# Minibinder variants against a Micromonosporaceae CBM2 domain-containing protein

The target is a CBM2 domain-containing protein from Micromonosporaceae.

Target sequence: MTVQPPGPTPTTPAPGGCTVSYLPNSWNNGFTAEVRVRNDGSAVSGWTVGFAFTAGQTVTNAWNATVTQSGGQVTARNAAWNGTIPAGGTVSFGFQGTHGGQNPSPTGFTLNGSGCRAG

Starting binder sequence: SERRAFEEFFRLVRERAGGNTPPAFYAALNMWENIPNPEAGTRRLLRSNYPEFERLFRENGLSLAMLRALVA

Structure prediction before any mutation:
């Protein structure tokens, strides 16, 4: 087991995953955020993006996705018009929310259950 | 100026748009009122929601040329 595996080919499952950019604008107790998701794997039809707030942030309004929240866990599901993301394609959604004075970026971004890397 | 153009955008939408105002409008307004240099973030929100703002402008007789200039 001393040989590095060859890189993936176009016809095999890509190493895949997703890349997320999180773009907040914050003020005293509120914020907006845009989330940009690149699908680095095979095309998807219907998407769910998950992530976790760590400082008590709450989503109050969203666009280009239906957002639900339970405690710190947030789930964003595609709108009717943006559910298909081709391989290498990008989707974005956004929201506004509140915080208690600290607004760190969320952790644990996933696309359809698969972990995303920071973009 | 770009600031004056955005101020006019917010005024016109608040005065003339009905219940179909895109949710992103209120997020943009919150940024505008609370962030010292909100123009870039506001433009980004308009670009990200352009079809909804285009429809809003069209339905309410607002200038599409104005909207295009704001996101340029």
């Amino acid at each position: 087991m001393t040989v590095q595996p060859p890189g993936p080919t176009p016809t095999t499952p890509a190493p895949g995953g997703c890349t997320v950019s999180y773009l907040p604008n914050s003020w005293n107790n509120g914020f907006t955020a845009e989330v940009r998701v690149r699908n680095d794997g095979s095309a998807v039809s219907g998407w769910t993006v998950g992530f976790a707030f760590t400082a008590g942030q709450t989503v109050t309004n969203a666009w280009n996705a239906t957002v639900t929240q339970s405690g710190g866990q947030v789930t964003a599901r595609n709108a009717a018009w943006n559910g298909t993301i081709p391989a290498g394609g990008t989707v974005s959604f956004g929201f506004q929310g509140t915080h208690g004075g600290q607004n760190p970026s969320p952790t644990g971004f996933t696309l359809n259950g698969s972990g995303c890397r920071a973009g | 100026s770009e600031r004056r153009a955005f101020e006019e955008f917010f005024r016109l939408v608040r005065e003339r748009a009905g219940g179909n105002t895109p949710p992103a409008f209120y997020a943009a307004l919150n940024m505008w009122e609370n962030i010292p240099n909100p123009e870039a973030g506001t433009r980004r929100l308009l670009r990200s929601n352009y079809p909804e703002f285009e429809r809003l402008f069209r339905e309410n007789g607002l200038s599409l040329a104005m909207l295009r200039a704001l996101v340029a």

All structures and outcomes are computed rather than measured, with changes in binding reflecting how a structure prediction model scores each variant's interface.

## Trial 1: G41A

G41A, in binder helix 3, is superior by the score to the starting design and is carried forward. Gly41 only grazes target Asn25, and Ala41 does the same, so the contacts do not explain the gain. Alanine favors helical structure more than glycine does and may steady helix 3.

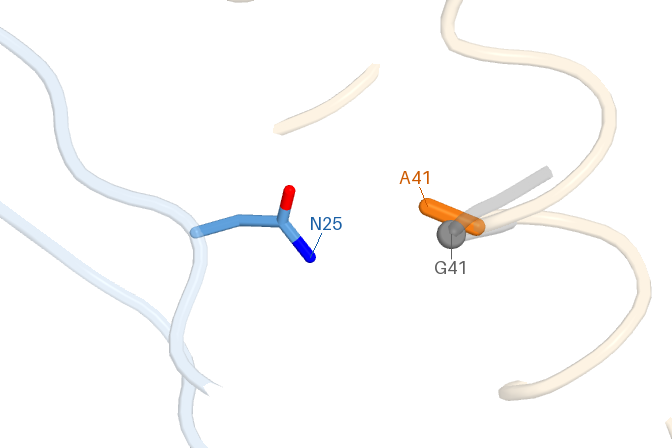
G41A beside target Asn25, with the old side chain in gray, the new one in orange and target residues in blue. Here and below, any dashes link polar atoms that lie close in one sampled model; only those that persist from model to model count as bonds in the text.

## Trial 2: N30G and N49D

Together, N30G in helix 2 and N49D in helix 3 are far inferior by the score to the best design so far. Binder Asn30 had rested against target Trp27 and hydrogen-bonded to target Gln96, while binder Asn49 lay against target Trp63. The variant cannot be placed reliably on the target. Losing a side chain or putting a charge beside an aromatic ring could each be responsible, and neither edit is kept.

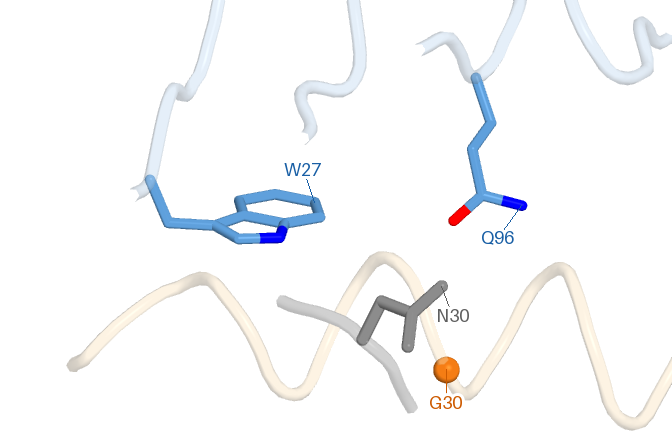
N30G with target Trp27 and Gln96, the variant overlaid on the earlier design's pose.

## Trial 3: A27G

By the score, A27G in helix 2 is inferior, so alanine stays. Binder Ala27 fits against target Trp63 and Gln96. Glycine trades that packing for a backbone hydrogen bond to Gln96, and binder Asn30 loses its own bond to that residue. The alanine methyl group probably fills a small space while also supporting the helix.

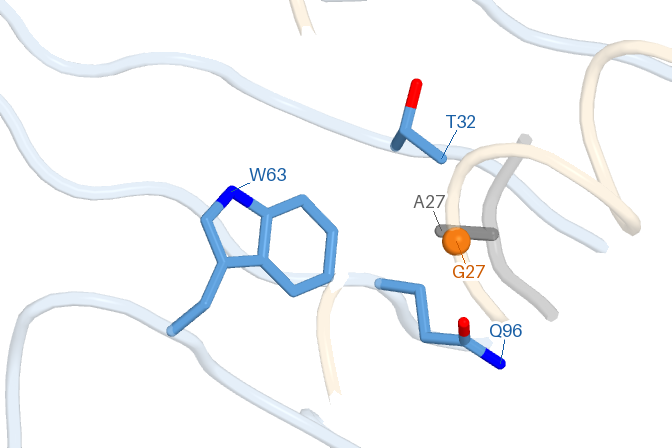
A27G with target Thr32, Trp63 and Gln96.

## Trial 4: R44F and S48Y

R44F and S48Y, both in helix 3, give a far inferior score and are dropped. In the best design so far, binder Arg44 sits near the like charge of target Arg36, and binder Ser48 makes a backbone hydrogen bond to target Asn64. Removing the repulsion might be expected to help, yet no dependable binding mode emerges. One or both aromatic rings may be too bulky here.

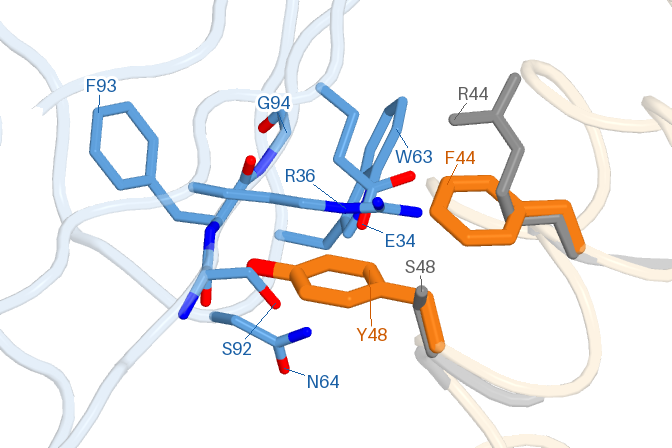
R44F and S48Y overlaid on the earlier pose, with target residues including Glu34, Arg36, Trp63 and Asn64.

## Trial 5: P23V

The helix 2 edit P23V is far inferior by the score. Binder Pro23 makes only glancing contact with target Asn61 and Ala62, but with valine the binder's placement becomes uncertain. Such light contacts do not account for so large a loss. Proline, which is retained, may matter through its compact ring or its restraint on the backbone.

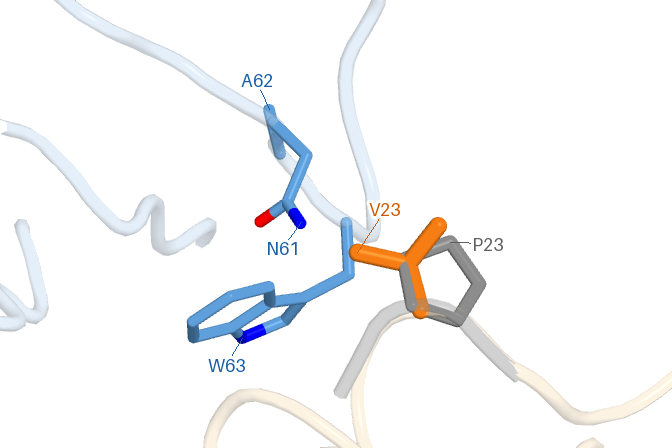
P23V superimposed on the earlier pose, near target Asn61, Ala62 and Trp63.

## Trial 6: A27T

With A27T, the design is far inferior by the score and is set aside. The fit of binder Ala27 against target Trp63 and Gln96 gives way to an unreliable model of the complex. Threonine adds a hydroxyl and a methyl group close to the backbone, plausibly more than this space can hold.

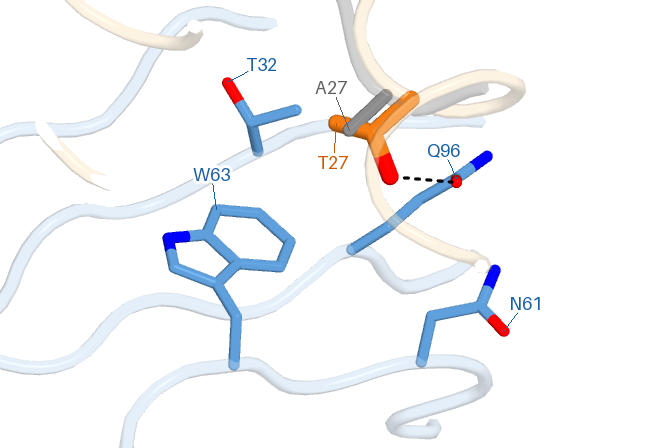
A27T among target Thr32, Asn61, Trp63 and Gln96.

## Trial 7: M31L

M31L, in helix 2, scores about level with the best design so far and is not adopted. Binder Met31 lies across target Asn25, Trp27 and Thr32. Leucine keeps the Asn25 and Thr32 contacts but loses the one with Trp27. A hydrophobic side chain of similar size appears sufficient, even without packing on that ring.

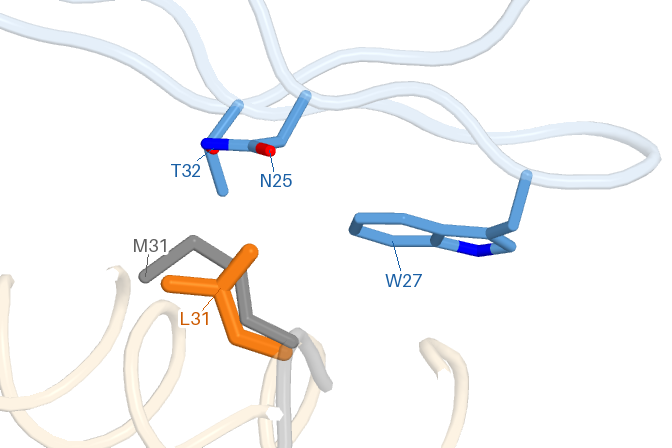
M31L with target Asn25, Trp27 and Thr32.

## Trial 8: A24Q and A27L

Combining A24Q and A27L in helix 2 makes the design far inferior by the score, and both alanines stay. Each sits against target Trp63, with binder Ala27 also meeting target Gln96. The variant has no well-defined position on the target. Longer side chains may hold the helix away from the tryptophan, although this trial cannot divide the loss between the edits.

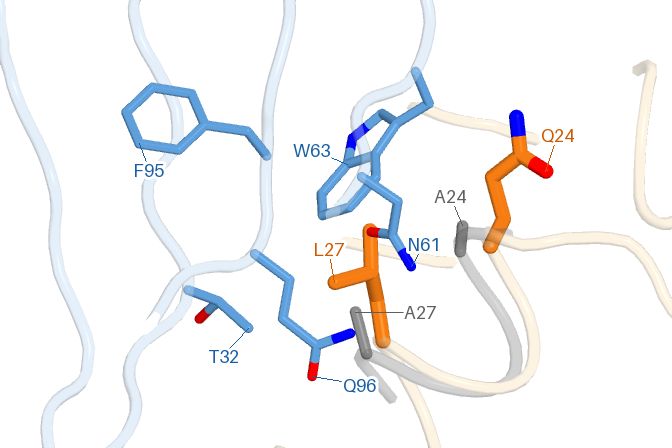
A24Q and A27L laid over the earlier pose, with target Thr32, Asn61, Trp63, Phe95 and Gln96.

## Trial 9: N34L

N34L, at the end of helix 2, is inferior by the score and is not kept. Leucine contacts target Trp27 just as binder Asn34 does, but packing is lost between binder Ala27 and target Gln96 and between binder Met31 and target Trp27. The more hydrophobic residue may shift how the helix sits, at its neighbors' expense.

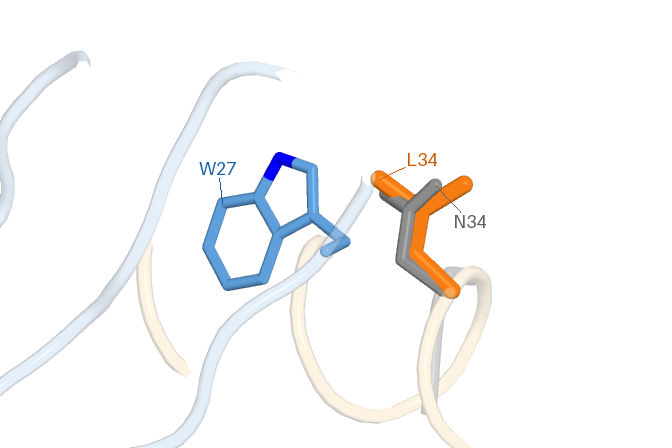
N34L beside target Trp27.

## Trial 10: L45Y

L45Y in helix 3 yields a far inferior score, so leucine remains. Binder Leu45 leans on target Trp63, whereas the tyrosine variant cannot be positioned with confidence. Aromatic rings often pair well with tryptophan, but this longer, more rigid side chain may lack room.

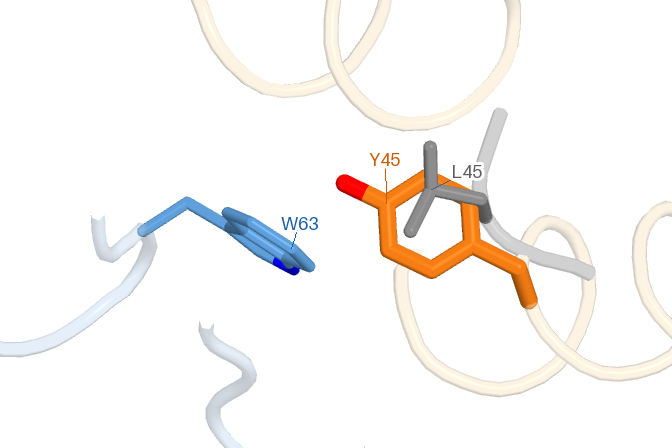
L45Y beside target Trp63.

## Trial 11: A27L

On its own, A27L is far inferior by the score and is discarded. The alanine's contacts with target Trp63 and Gln96 are again replaced by an uncertain complex. Leucine here is therefore enough to cause a loss like that in trial 8, which leaves the effect of A24Q unknown.

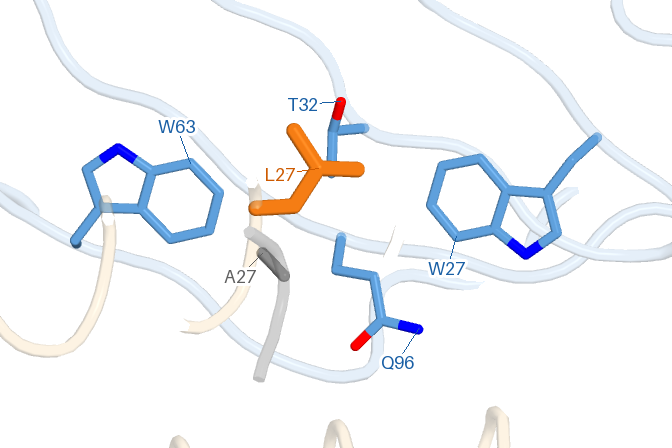
A27L with target Trp27, Thr32, Trp63 and Gln96.

## Trial 12: P23H

P23H proves far inferior by the score to the best design so far, which keeps its proline. Binder Pro23 only brushes target Asn61 and Ala62, and histidine leaves no trustworthy arrangement to inspect. Since two quite different replacements both fare badly, the shape of proline itself seems to matter.

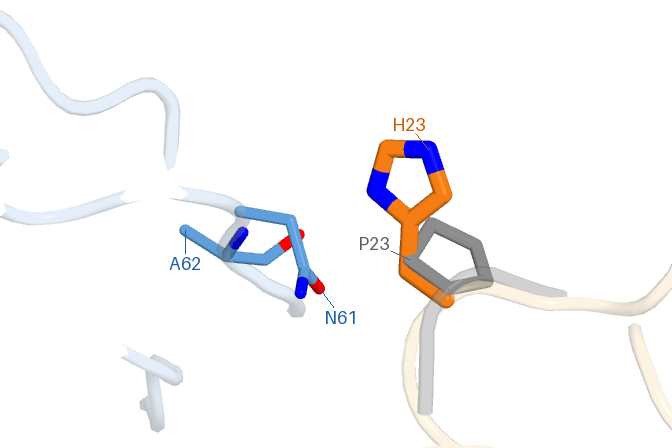
P23H near target Asn61 and Ala62.

## Trial 13: A27I

For A27I the score is far inferior, and the edit is dropped. Where alanine tucks against target Trp63 and Gln96, isoleucine leaves the binding mode unresolved. Polar threonine and hydrophobic leucine and isoleucine all do badly, while glycine costs less, which points to size as the main constraint.

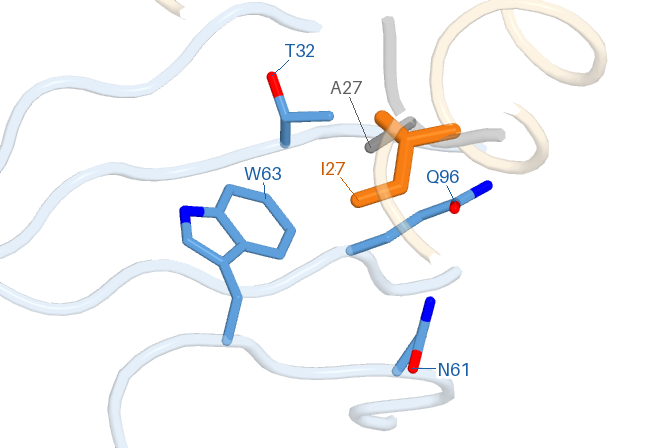
A27I among target Thr32, Asn61, Trp63 and Gln96.

## Trial 14: Y26S and E52I

Y26S in helix 2 and E52I in helix 3 are together superior by the score, and both are carried forward. Binder Ser26, like the tyrosine before it, makes only marginal contact with target Gln96. Binder Glu52 had no consistent partner on the target, whereas Ile52 packs against target Trp63.

The surrounding contacts also change. Binder Asn49 switches from packing against Trp63 to hydrogen bonding with it, binder Leu45 loses its packing on that ring, and binder Ser48 loses its backbone bond to target Asn64. Hydrophobic cover of the tryptophan by isoleucine is a plausible source of the gain, but neither edit is tested alone.

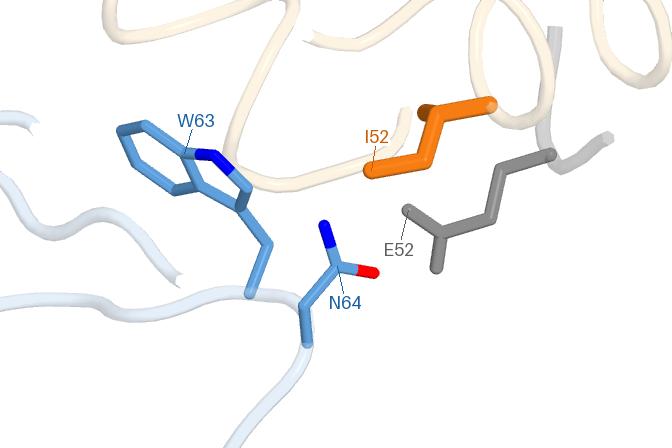
E52I with target Trp63 and Asn64.

## Trial 15: M31N

M31N is far inferior by the score, and methionine is retained. Binder Met31 spans target Asn25, Trp27 and Thr32, while the asparagine variant finds no convincing placement. Given that leucine was tolerated, asparagine is probably too polar to cover this patch.

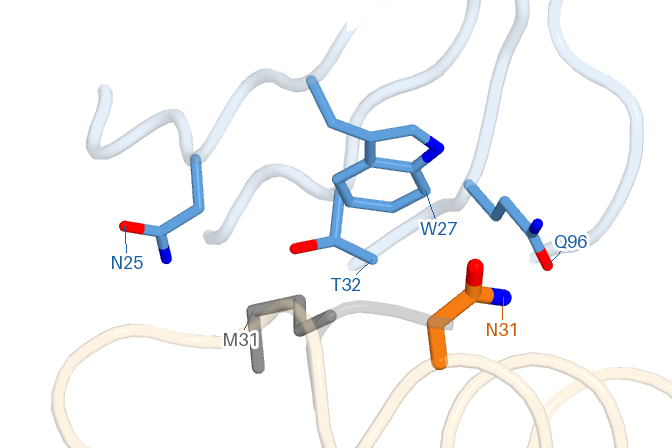
M31N with target Asn25, Trp27, Thr32 and Gln96.

## Trial 16: T42V

T42V, in helix 3, is superior by the score and joins the best design so far. Neither threonine nor valine makes lasting contact with the target here, although a hydrogen bond appears elsewhere, between binder Ser26 and target Gln96. Exchanging a hydroxyl for a methyl group may improve the binder's internal packing and so adjust the interface indirectly.

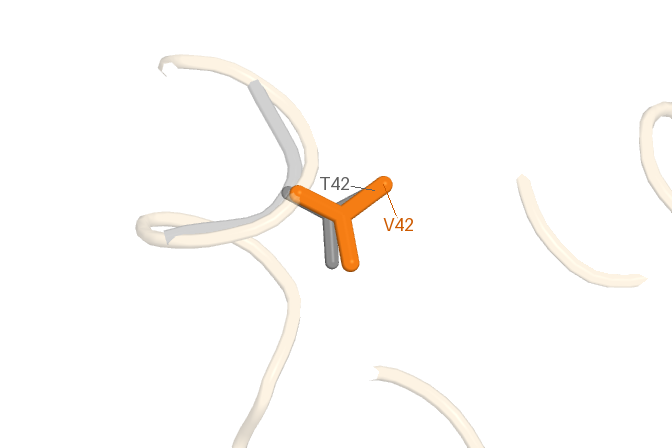
T42V, with no target residue close enough to be drawn.

## Trial 17: S48H and N49Y

The helix 3 pair S48H and N49Y is inferior by the score and is not carried forward. Binder Ser48 had hydrogen-bonded to target Glu34; histidine instead packs against and hydrogen-bonds to target Arg36 and Ser92. Binder Asn49 had hydrogen-bonded to target Trp63 and Asn64; tyrosine lies against target Glu34, Trp63, Asn64, Ser92 and Phe93 and bonds to the Phe93 backbone.

Binder Arg44 also gains a salt bridge with target Glu34, while binder Met31 loses its packing on target Trp27. The broader contact evidently does not ensure a better score, perhaps because the small polar residues suit this surface more closely.

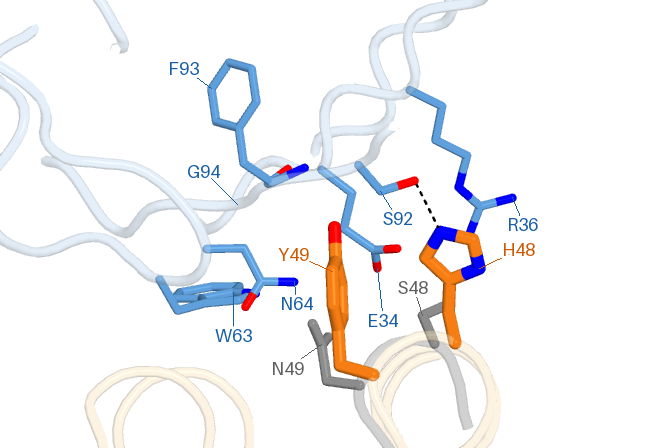
S48H and N49Y with target residues including Glu34, Arg36, Trp63, Asn64, Ser92 and Phe93.

## The final design

The best design overall comes from trial 16 and carries G41A, Y26S, E52I and T42V. It is far superior to the starting design by the score, and its interface is predicted with confidence.

Final sequence: SERRAFEEFFRLVRERAGGNTPPAFSAALNMWENIPNPEAAVRRLLRSNYPIFERLFRENGLSLAMLRALVA

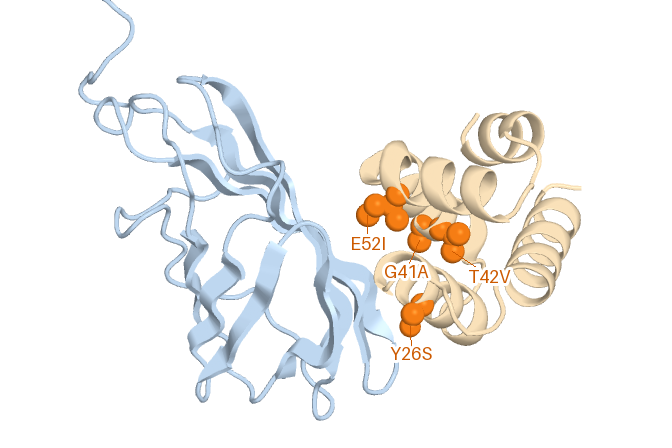
The whole final complex, with the target in pale blue, the binder in pale orange and the side chains that differ from the start as orange spheres.

## What the target wants from a binder

The predictions favor a binder that fits closely around target Trp27 and Trp63. On the Trp27 side, binder Asn30, Met31, Asn34 and the loop residue Ile35 provide the packing. Position 31 appears to need a hydrophobic side chain such as methionine or leucine, whereas position 34 does better with asparagine than with leucine.

Target Trp63 is covered by binder Ala24, Ala27 and Ile52, with binder Pro23 against nearby target Asn61. Alanine at 27 and proline at 23 outscore every replacement tried; the support for isoleucine at 52 comes only jointly with serine at 26. Small polar binder residues supply the modelled hydrogen bonds: Ser26 and Asn30 to target Gln96, Ser48 to target Glu34, and Asn49 to target Trp63 and Asn64. Binder Ala41 and Val42 are also favored despite little or no target contact, possibly because they support the fold.

The predictions argue against enlarging binder position 27, replacing Pro23 or putting a short polar residue at 31. They also disfavor every variant that brings aromatic bulk to binder positions 44, 45, 48 or 49, although only the edit at 45 is tested alone.